A glycine in one of the target's loops offers its backbone to the binder, and three of the binder's aromatic side chains gather around it. The target is a TAR DNA-binding protein 43 N-terminal domain-containing protein from Meloidogyne, and the binder is a nanobody, numbered sequentially along its chain. All structures and binding outcomes here are computed, not measured.

Target: MANDENGLHVVNEDEEIGDQFILVLDPTDNDPVEILLSKDQTLPISSLEHAFPGAHGLKYKNPSTGGKRIVSFDDNKKAFVAPSDGWGGKLFDVIFQPKVPPIVSVSSGEFF

Starting nanobody: EVQLVESGGGLVQAGGSLRLSCVASGILVQYHFLAWYRQPPGNERDWVATILKPHTQYADSVKGRFTVSRDNAKNTLYLQMNSLEPEDTATYYCWDEPNNIWGQGTLVTVSS

Here is the predicted structure of the unmutated complex.
């Protein structure tokens, strides 16, 4: 459908927002928040940063192993991409910009 | 000791309904991220629904037909399944995310 220009009272980009969301734990009160995914099933970093200023990454508990896994980031889309087994069934934690920044790209847990 | 025990599975004709139960011990269902998964015969375990009140999430294949809920007094998680289809045939499991604990599963068979 057309861009949301004819309903611009809504700042959100309805065309980019899908019906699916993820639950991200708010570290200040341990209440989860719903963050909507884009229709292409990605989570723009701007959406995460809007909800959590200083957000840099996402992690979750892998249901298959019980271990922590970092969500992959697509630098071209400026967005997090779905885990191989999808977004659903996961409770996400935010990784904030650390004081000791790894300049090298942080990938799946090996640099911790 | 955390335990989850699923029940309520059985044989049902397409279009029918079932309600699954997951009775928990060693945790309080009201405070935990809990999910329903299902494993079709010969396939991987697939996510179905999540509850961390007030938030619920559903896989696209079950939206509008399945409802997850809980009864805090009975310490029980429910999955109400309506308009069942043969593709819903699977062993259904509940999962407790904080402890990475699974139940034994309950088999649902949907006949044509």
């Amino acid at each position: 459908m057309a861009n949301d220009e004819n309903g611009l009272h809504v700042v959100n980009e309805d065309e980019e927002i899908g019906d699916q969301f993820i639950l991200v734990l708010d570290p200040t009160d341990n209440d989860p928040v719903e963050i909507l995914l884009s229709k292409d099933q990605t989570l723009p970093i701007s959406s995460l940063e809007h909800a959590f200023p200083g957000a840099h990454g996402l992690k979750y508990k892998n249901p298959s192993t019980g271990g922590k896994r970092i969500v992959s980031f697509d630098d071209n889309k400026k967005a997090f991409v779905a885990p191989s087994d999808g977004w659903g069934g996961k409770l996400f934690d935010v990784i904030f910009q650390p004081k000791v920044p790894p300049i090298v790209s942080v990938s799946s847990g090996e640099f911790f | 000791e955390v335990q989850l025990v699923e029940s309520g599975g059985g044989l049902v004709q397409a279009g029918g309904s079932l309600r699954l139960s997951c009775v928990a011990s060693g945790i309080l269902v009201q405070y935990h991220f809990l999910a329903w998964y299902r494993q079709p015969p010969g396939n991987e375990r697939d996510w179905v629904a999540t509850i961390l009140k007030p938030h619920t999430q559903y896989a696209d294949s079950v939206k509008g037909r399945f409802t997850v809920s809980r009864d805090n007094a009975k310490n029980t998680l429910y999955l109400q399944m309506n308009s069942l289809e043969p593709e819903d045939t699977a062993t259904y499991y509940c999962w407790d995310e904080p402890n990475n604990i699974w139940g034994q599963g309950t088999l649902v068979t949907v006949s044509s």

That glycine, Gly89, meets the binder's Phe33, Tyr37 and Trp47. CDR2 lies against target strands bearing Phe21, Leu23, Pro32 and Glu34, while CDR3 reaches target Lys61, Pro63 and Gly66. Each trial edits the best design so far, called the template, and is compared with it.

## Trial 1: Pro98

If Pro98→Ala is engineered into CDR3, the target is predicted to find the binder a tighter partner. Both residues hydrogen-bond through their backbone to target Lys61, but the neighbouring binder Glu97 now also rests against target Leu91. Releasing the proline ring may let the loop settle differently. The template takes Ala98.

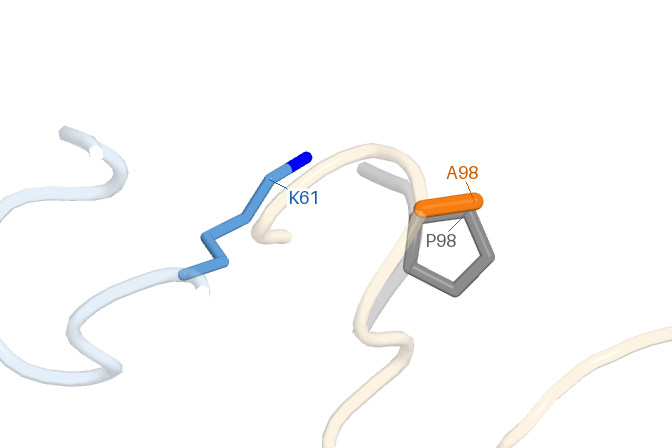
Pro98→Ala beside target Lys61, with the old side chain gray, the new one orange and the target blue. The close-ups each come from a single predicted structure, whose polar contacts are dashed; only those that persist from model to model count as bonds in the text.

## Trial 2: Asn100

The Asn100→Asp variant is predicted to bind worse. This CDR3 residue leaves target Gly66 for Lys61, and the whole pose shifts. The new negative charge may be drawn toward the lysine at the expense of the wider fit. Asn100 stays.

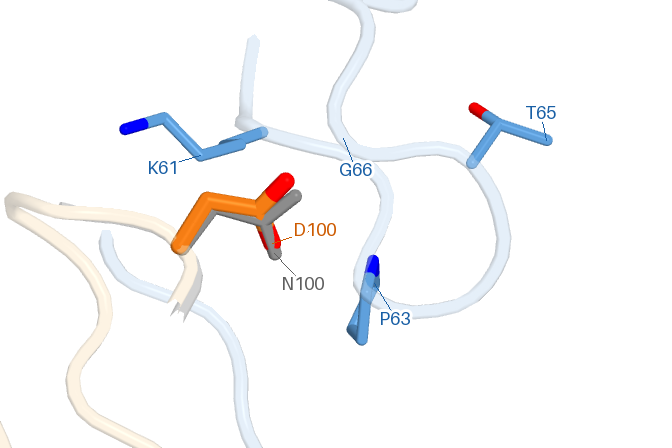
Asn100→Asp near target Lys61, Pro63, Thr65 and Gly66, with the old binder laid onto the new pose.

## Trial 3: Thr56

Thr56→His is flagged as far looser than the template in prediction. Thr56, in CDR2, only grazes target Phe21, yet with histidine no reliable complex emerges. So slight a contact does not explain the loss. The edit is dropped.

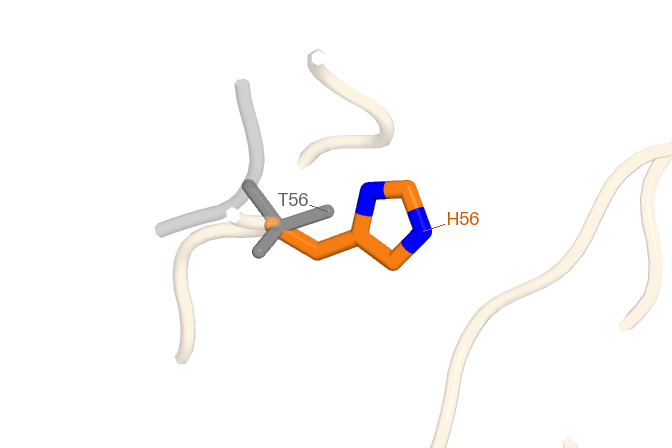
Thr56→His, with no target residue close enough to draw.

## Trial 4: His55

With His55→Thr in CDR2, the binder is expected to be a looser partner. Histidine lies against target Leu23, Pro32 and Glu34, hydrogen-bonding to Glu34 and the Pro32 backbone. Threonine keeps the Leu23 and Glu34 interactions and adds Phe21, while binder Lys53 gains a salt bridge to target Asp31. These gains apparently fail to offset losing the ring's hold on Pro32, and His55 stays.

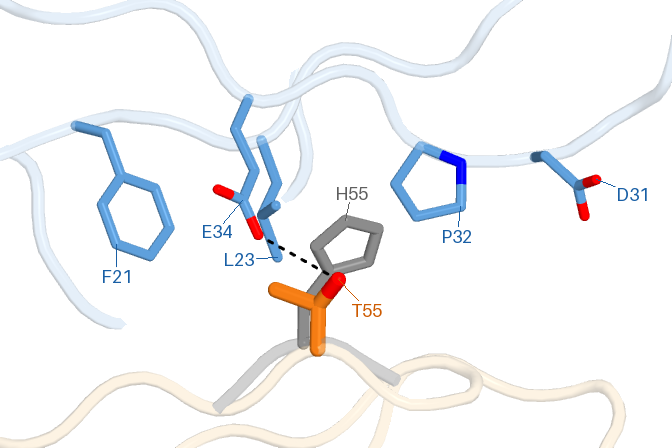
His55→Thr among target Phe21, Leu23, Asp31, Pro32 and Glu34.

## Trial 5: Trp95

The Trp95→Met variant binds far worse in the model. Trp95, in CDR3, sits against target Pro63, and proline rings pair well with aromatic faces. Methionine is hydrophobic but lacks that flat surface, which may be why the variant cannot be placed with confidence. Trp95 is retained.

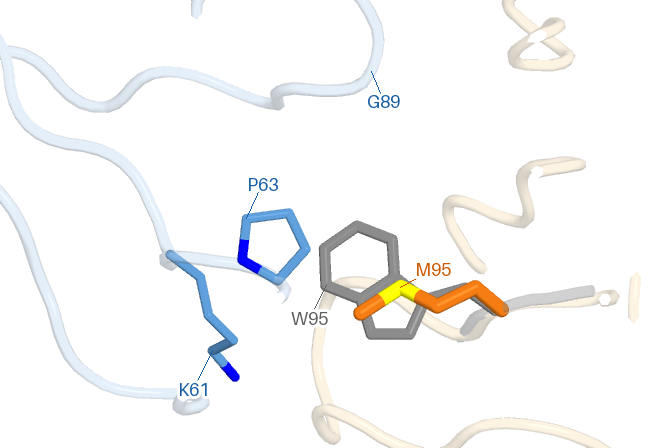
Trp95→Met laid onto the earlier pose, near target Lys61, Pro63 and Gly89.

## Trial 6: Glu97 and Asn100

Glu97→Trp and Asn100→Tyr together are flagged for far looser predicted binding. In the template's CDR3, Glu97 touches target Lys61 and Leu91 and makes a backbone hydrogen bond to Lys61, while Asn100 touches target Gly66. The variant has no dependable pose. Two large rings may crowd this edge, but neither can be blamed alone. Both edits are dropped.

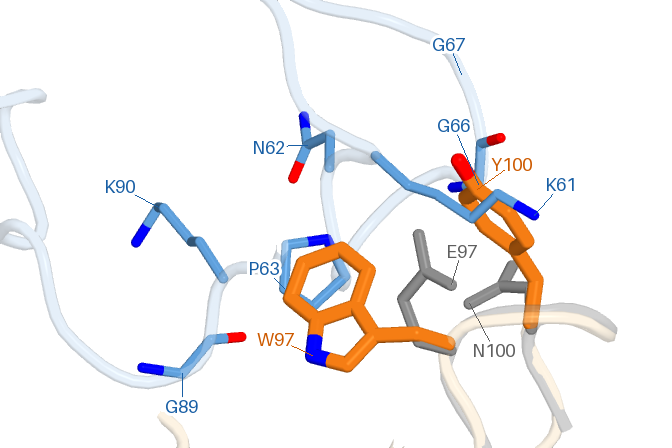
Glu97→Trp and Asn100→Tyr laid onto the earlier pose, near target residues including Lys61, Pro63, Gly66 and Lys90.

## Trial 7: Trp95

If Trp95→Val is introduced, the target is predicted to find a far looser partner. Short, branched valine probably cannot cover target Pro63 as tryptophan does, and again no convincing complex forms. Together with methionine, it suggests that hydrophobicity alone is insufficient here. The template is unchanged.

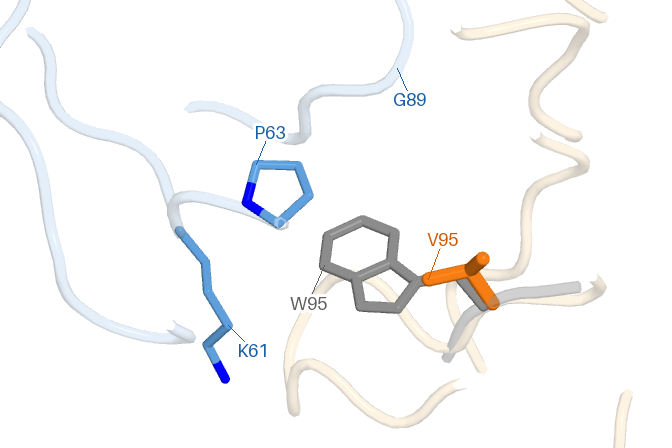
Trp95→Val laid onto the earlier pose, near target Lys61, Pro63 and Gly89.

## Trial 8: Tyr31 and Ala98

The variant with Tyr31→Asp and Ala98→Pro is predicted to bind better and becomes the template. Position 31, in CDR1, has no stable target contact before or after, and position 98 keeps its backbone hydrogen bond to target Lys61. With proline restored, Asp31 is the only difference from the starting nanobody, so the gain over that design traces to it. The contacts do not show why.

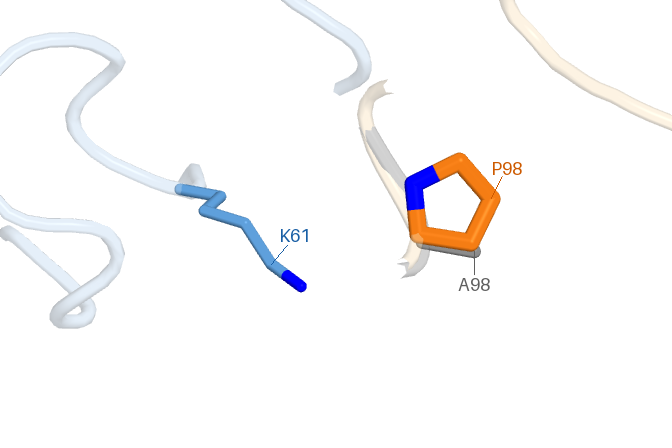
Ala98→Pro beside target Lys61.

## Trial 9: Pro54

Pro54→Glu is flagged as tighter than the template in prediction. Neither residue engages the target steadily, so no direct contact accounts for the gain. Removing a proline might ease the CDR2 backbone next to binder His55. Glu54 is carried forward.

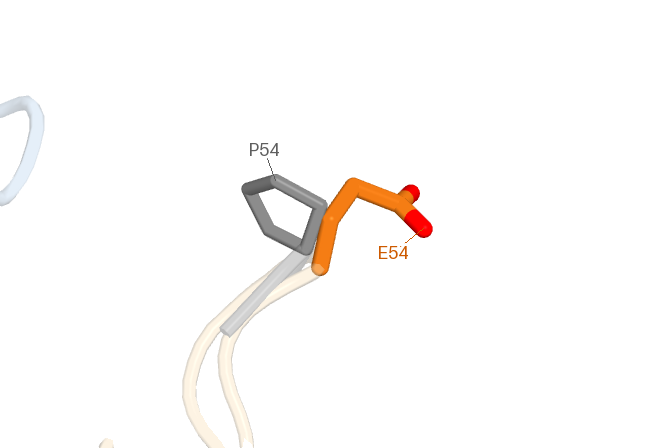
Pro54→Glu, with no target residue near enough to show.

## Trial 10: Gln30

With Gln30→Glu in CDR1, the binder is expected to be an essentially unchanged partner. Neither side chain makes lasting contact with the target, so the added charge probably meets only solvent. The template keeps Gln30.

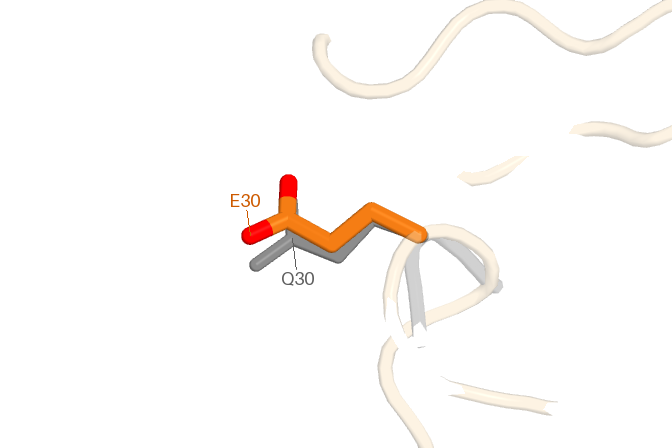
Gln30→Glu, with no target residue within drawing range.

## Trial 11: Leu28

The Leu28→Ile variant binds about equally in the model. This CDR1 position has no steady hold on the target with either isomer. Binder Phe33 picks up a contact with target Leu23, without evident benefit. Leu28 stays.

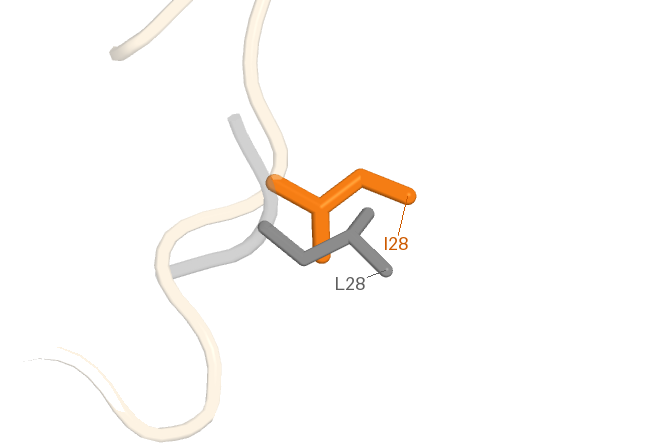
Leu28→Ile, with no target residue close enough to appear.

## Trial 12: Thr50

Thr50→Asn is flagged for tighter predicted binding. Threonine, in CDR2, only brushes target Gly89, whereas asparagine hydrogen-bonds to its backbone. Glycine leaves its backbone unusually accessible, and the longer amide side chain appears to have the reach to use it. Asn50 joins the template.

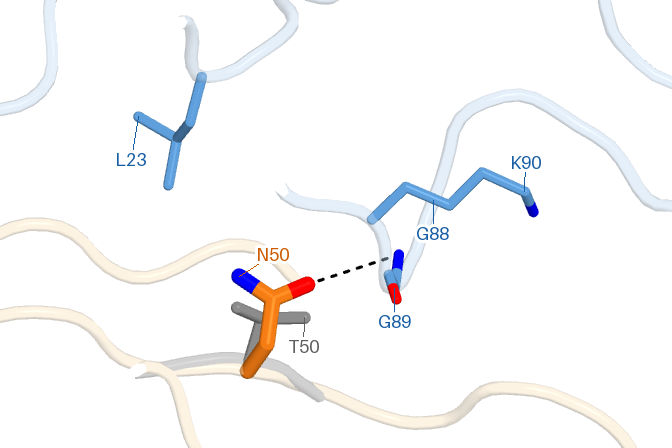
Thr50→Asn near target Leu23, Gly88, Gly89 and Lys90.

## Trial 13: Phe33 and Glu97

If Phe33→Ile and Glu97→Trp are introduced together, the predicted result is a far looser partner. In the template, CDR1's Phe33 covers target Gly89, Lys90 and Leu91, and CDR3's Glu97 spans target Lys61 and Leu91. The variant yields no trustworthy pose. Both edits may disturb the packing around Leu91, but this trial cannot separate them. Neither is kept.

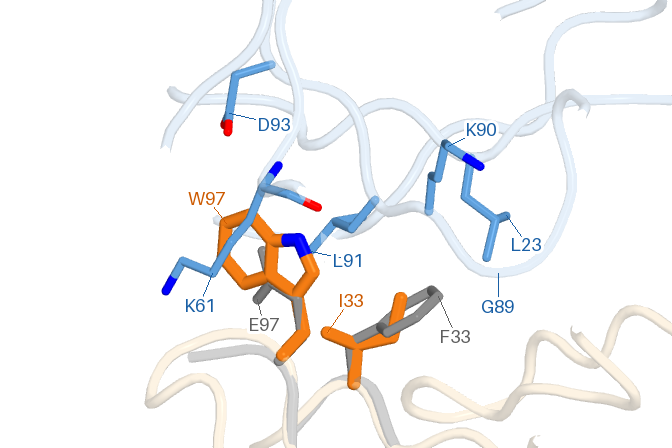
Phe33→Ile and Glu97→Trp laid onto the earlier pose, near target residues including Lys61, Gly89, Lys90 and Leu91.

## Trial 14: Lys53

The Lys53→Asn variant is predicted to bind about equally. This CDR2 residue trades a salt bridge with target Asp31 for hydrogen bonds to Asp31 and the backbone of target Asn30. Binder His55 also gains a hydrogen bond to Asp31. The two polar arrangements seem comparable, and Lys53 stays.

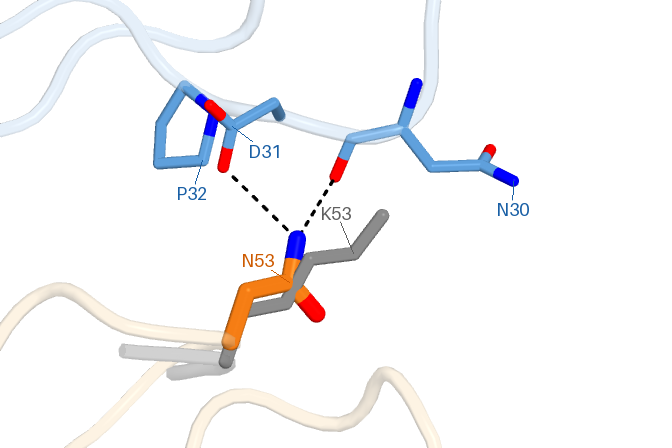
Lys53→Asn beside target Asn30, Asp31 and Pro32.

## Trial 15: Thr56

Thr56→Phe is flagged as indistinguishable from the template in prediction. Like threonine, phenylalanine only skims target Phe21. Binder Lys53 gains contact with target Asn30, and binder His55 gains hydrogen bonds to target Asp31 and the Pro32 backbone, to no net effect. Since a large ring is tolerated, bulk alone is unlikely to explain the earlier histidine result. Thr56 is retained.

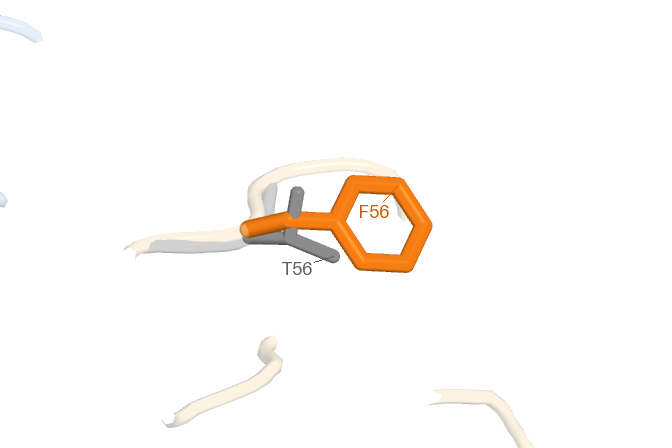
Thr56→Phe, with no target residue near enough to draw.

## Trial 16: Phe33

With Phe33→Ile alone, the binder is expected to be a far looser partner. Isoleucine keeps target Leu91 but gives up Gly89 and Lys90. Binder Tyr37 loses its hydrogen bond to the Gly89 backbone and binder Glu97 parts from Leu91, although binder Asn50 gains packing against Gly89. The aromatic ring thus appears to seat this target loop for its neighbours. Phe33 stays.

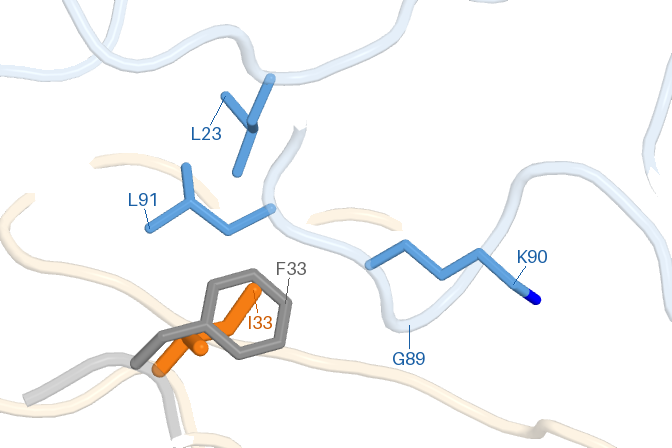
Phe33→Ile among target Leu23, Gly89, Lys90 and Leu91.

## Trial 17: Glu97

The Glu97→Asn variant binds about equally in the model. The shorter side chain no longer rests on target Lys61 or Leu91, but the backbone hydrogen bond to Lys61 survives. Glutamate's charge and packing therefore seem dispensable. The template keeps Glu97.

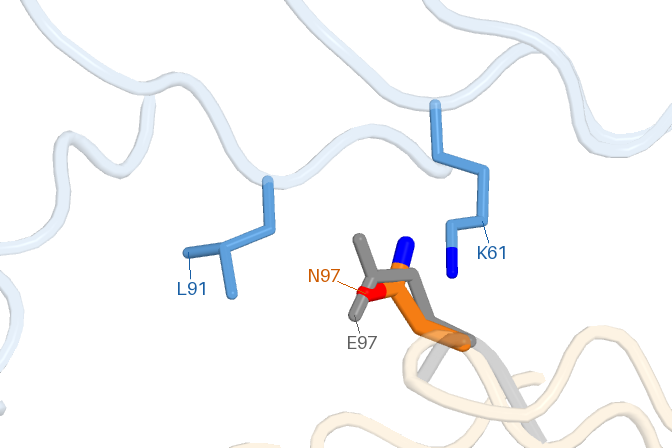
Glu97→Asn near target Lys61 and Leu91.

## Trial 18: Phe33

Phe33→Gly is flagged for far looser predicted binding. Of the ring's contacts with target Gly89, Lys90 and Leu91, only a faint touch on Leu91 remains. Binder Tyr37 and Asn50 both lose their hydrogen bonds to Gly89, and binder Trp95 loses a contact with target Lys61. As with isoleucine, the damage spreads, suggesting that the ring supports the surrounding interface. The edit is dropped.

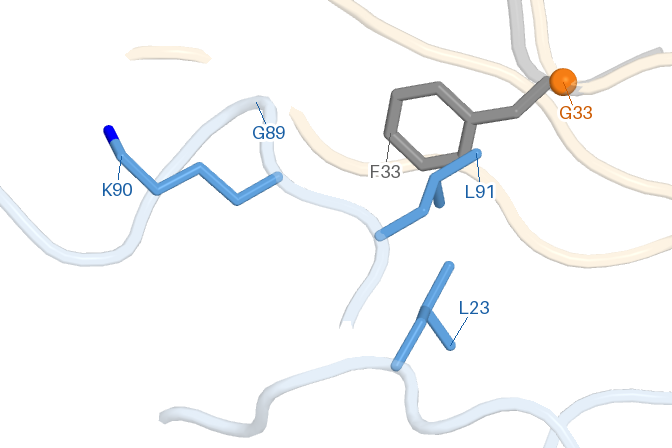
Phe33→Gly among target Leu23, Gly89, Lys90 and Leu91.

## The resulting design

The best design is the template from trial 12, which carries Tyr31→Asp, Thr50→Asn and Pro54→Glu. Its complex is modelled with confidence, and it is predicted to bind far better than the starting nanobody.

Final nanobody: EVQLVESGGGLVQAGGSLRLSCVASGILVQDHFLAWYRQPPGNERDWVANILKEHTQYADSVKGRFTVSRDNAKNTLYLQMNSLEPEDTATYYCWDEPNNIWGQGTLVTVSS

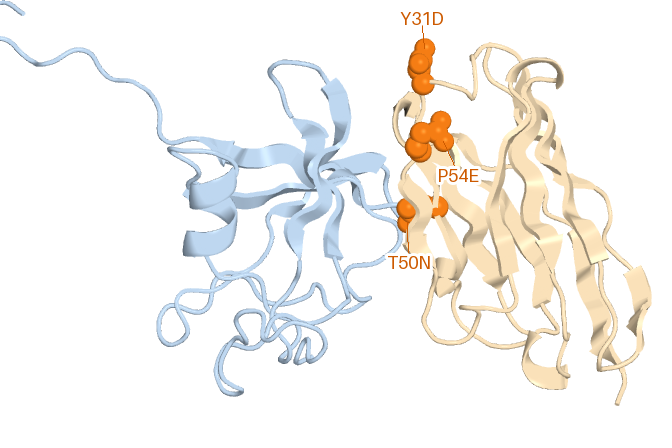
The final complex, with the target pale blue, the binder pale orange and the side chains that differ from the start as orange spheres.

## What the target wants from a binder

The predictions favor aromatic cover for the target's loops: phenylalanine at binder position 33 over Gly89 to Leu91, and tryptophan at 95 against Pro63. The framework's Tyr37, Trp47 and Trp102 extend this cover, though they are untested by edits. Asparagine is favored at 50, where it joins Tyr37 in hydrogen-bonding to the target's Gly89 backbone. Along the target's strands, histidine is preferred to threonine at binder position 55, while either lysine or asparagine at 53 suits target Asp31.

Away from direct contact, the predictions favor binder Asp31 and Glu54, but the neutral result for Glu30 argues against a general reward for negative charge. They disfavor smaller, non-aromatic side chains at 33 and 95, histidine at 56 and aspartate at 100. Tryptophan at 97 is suspect, although it is never tested alone.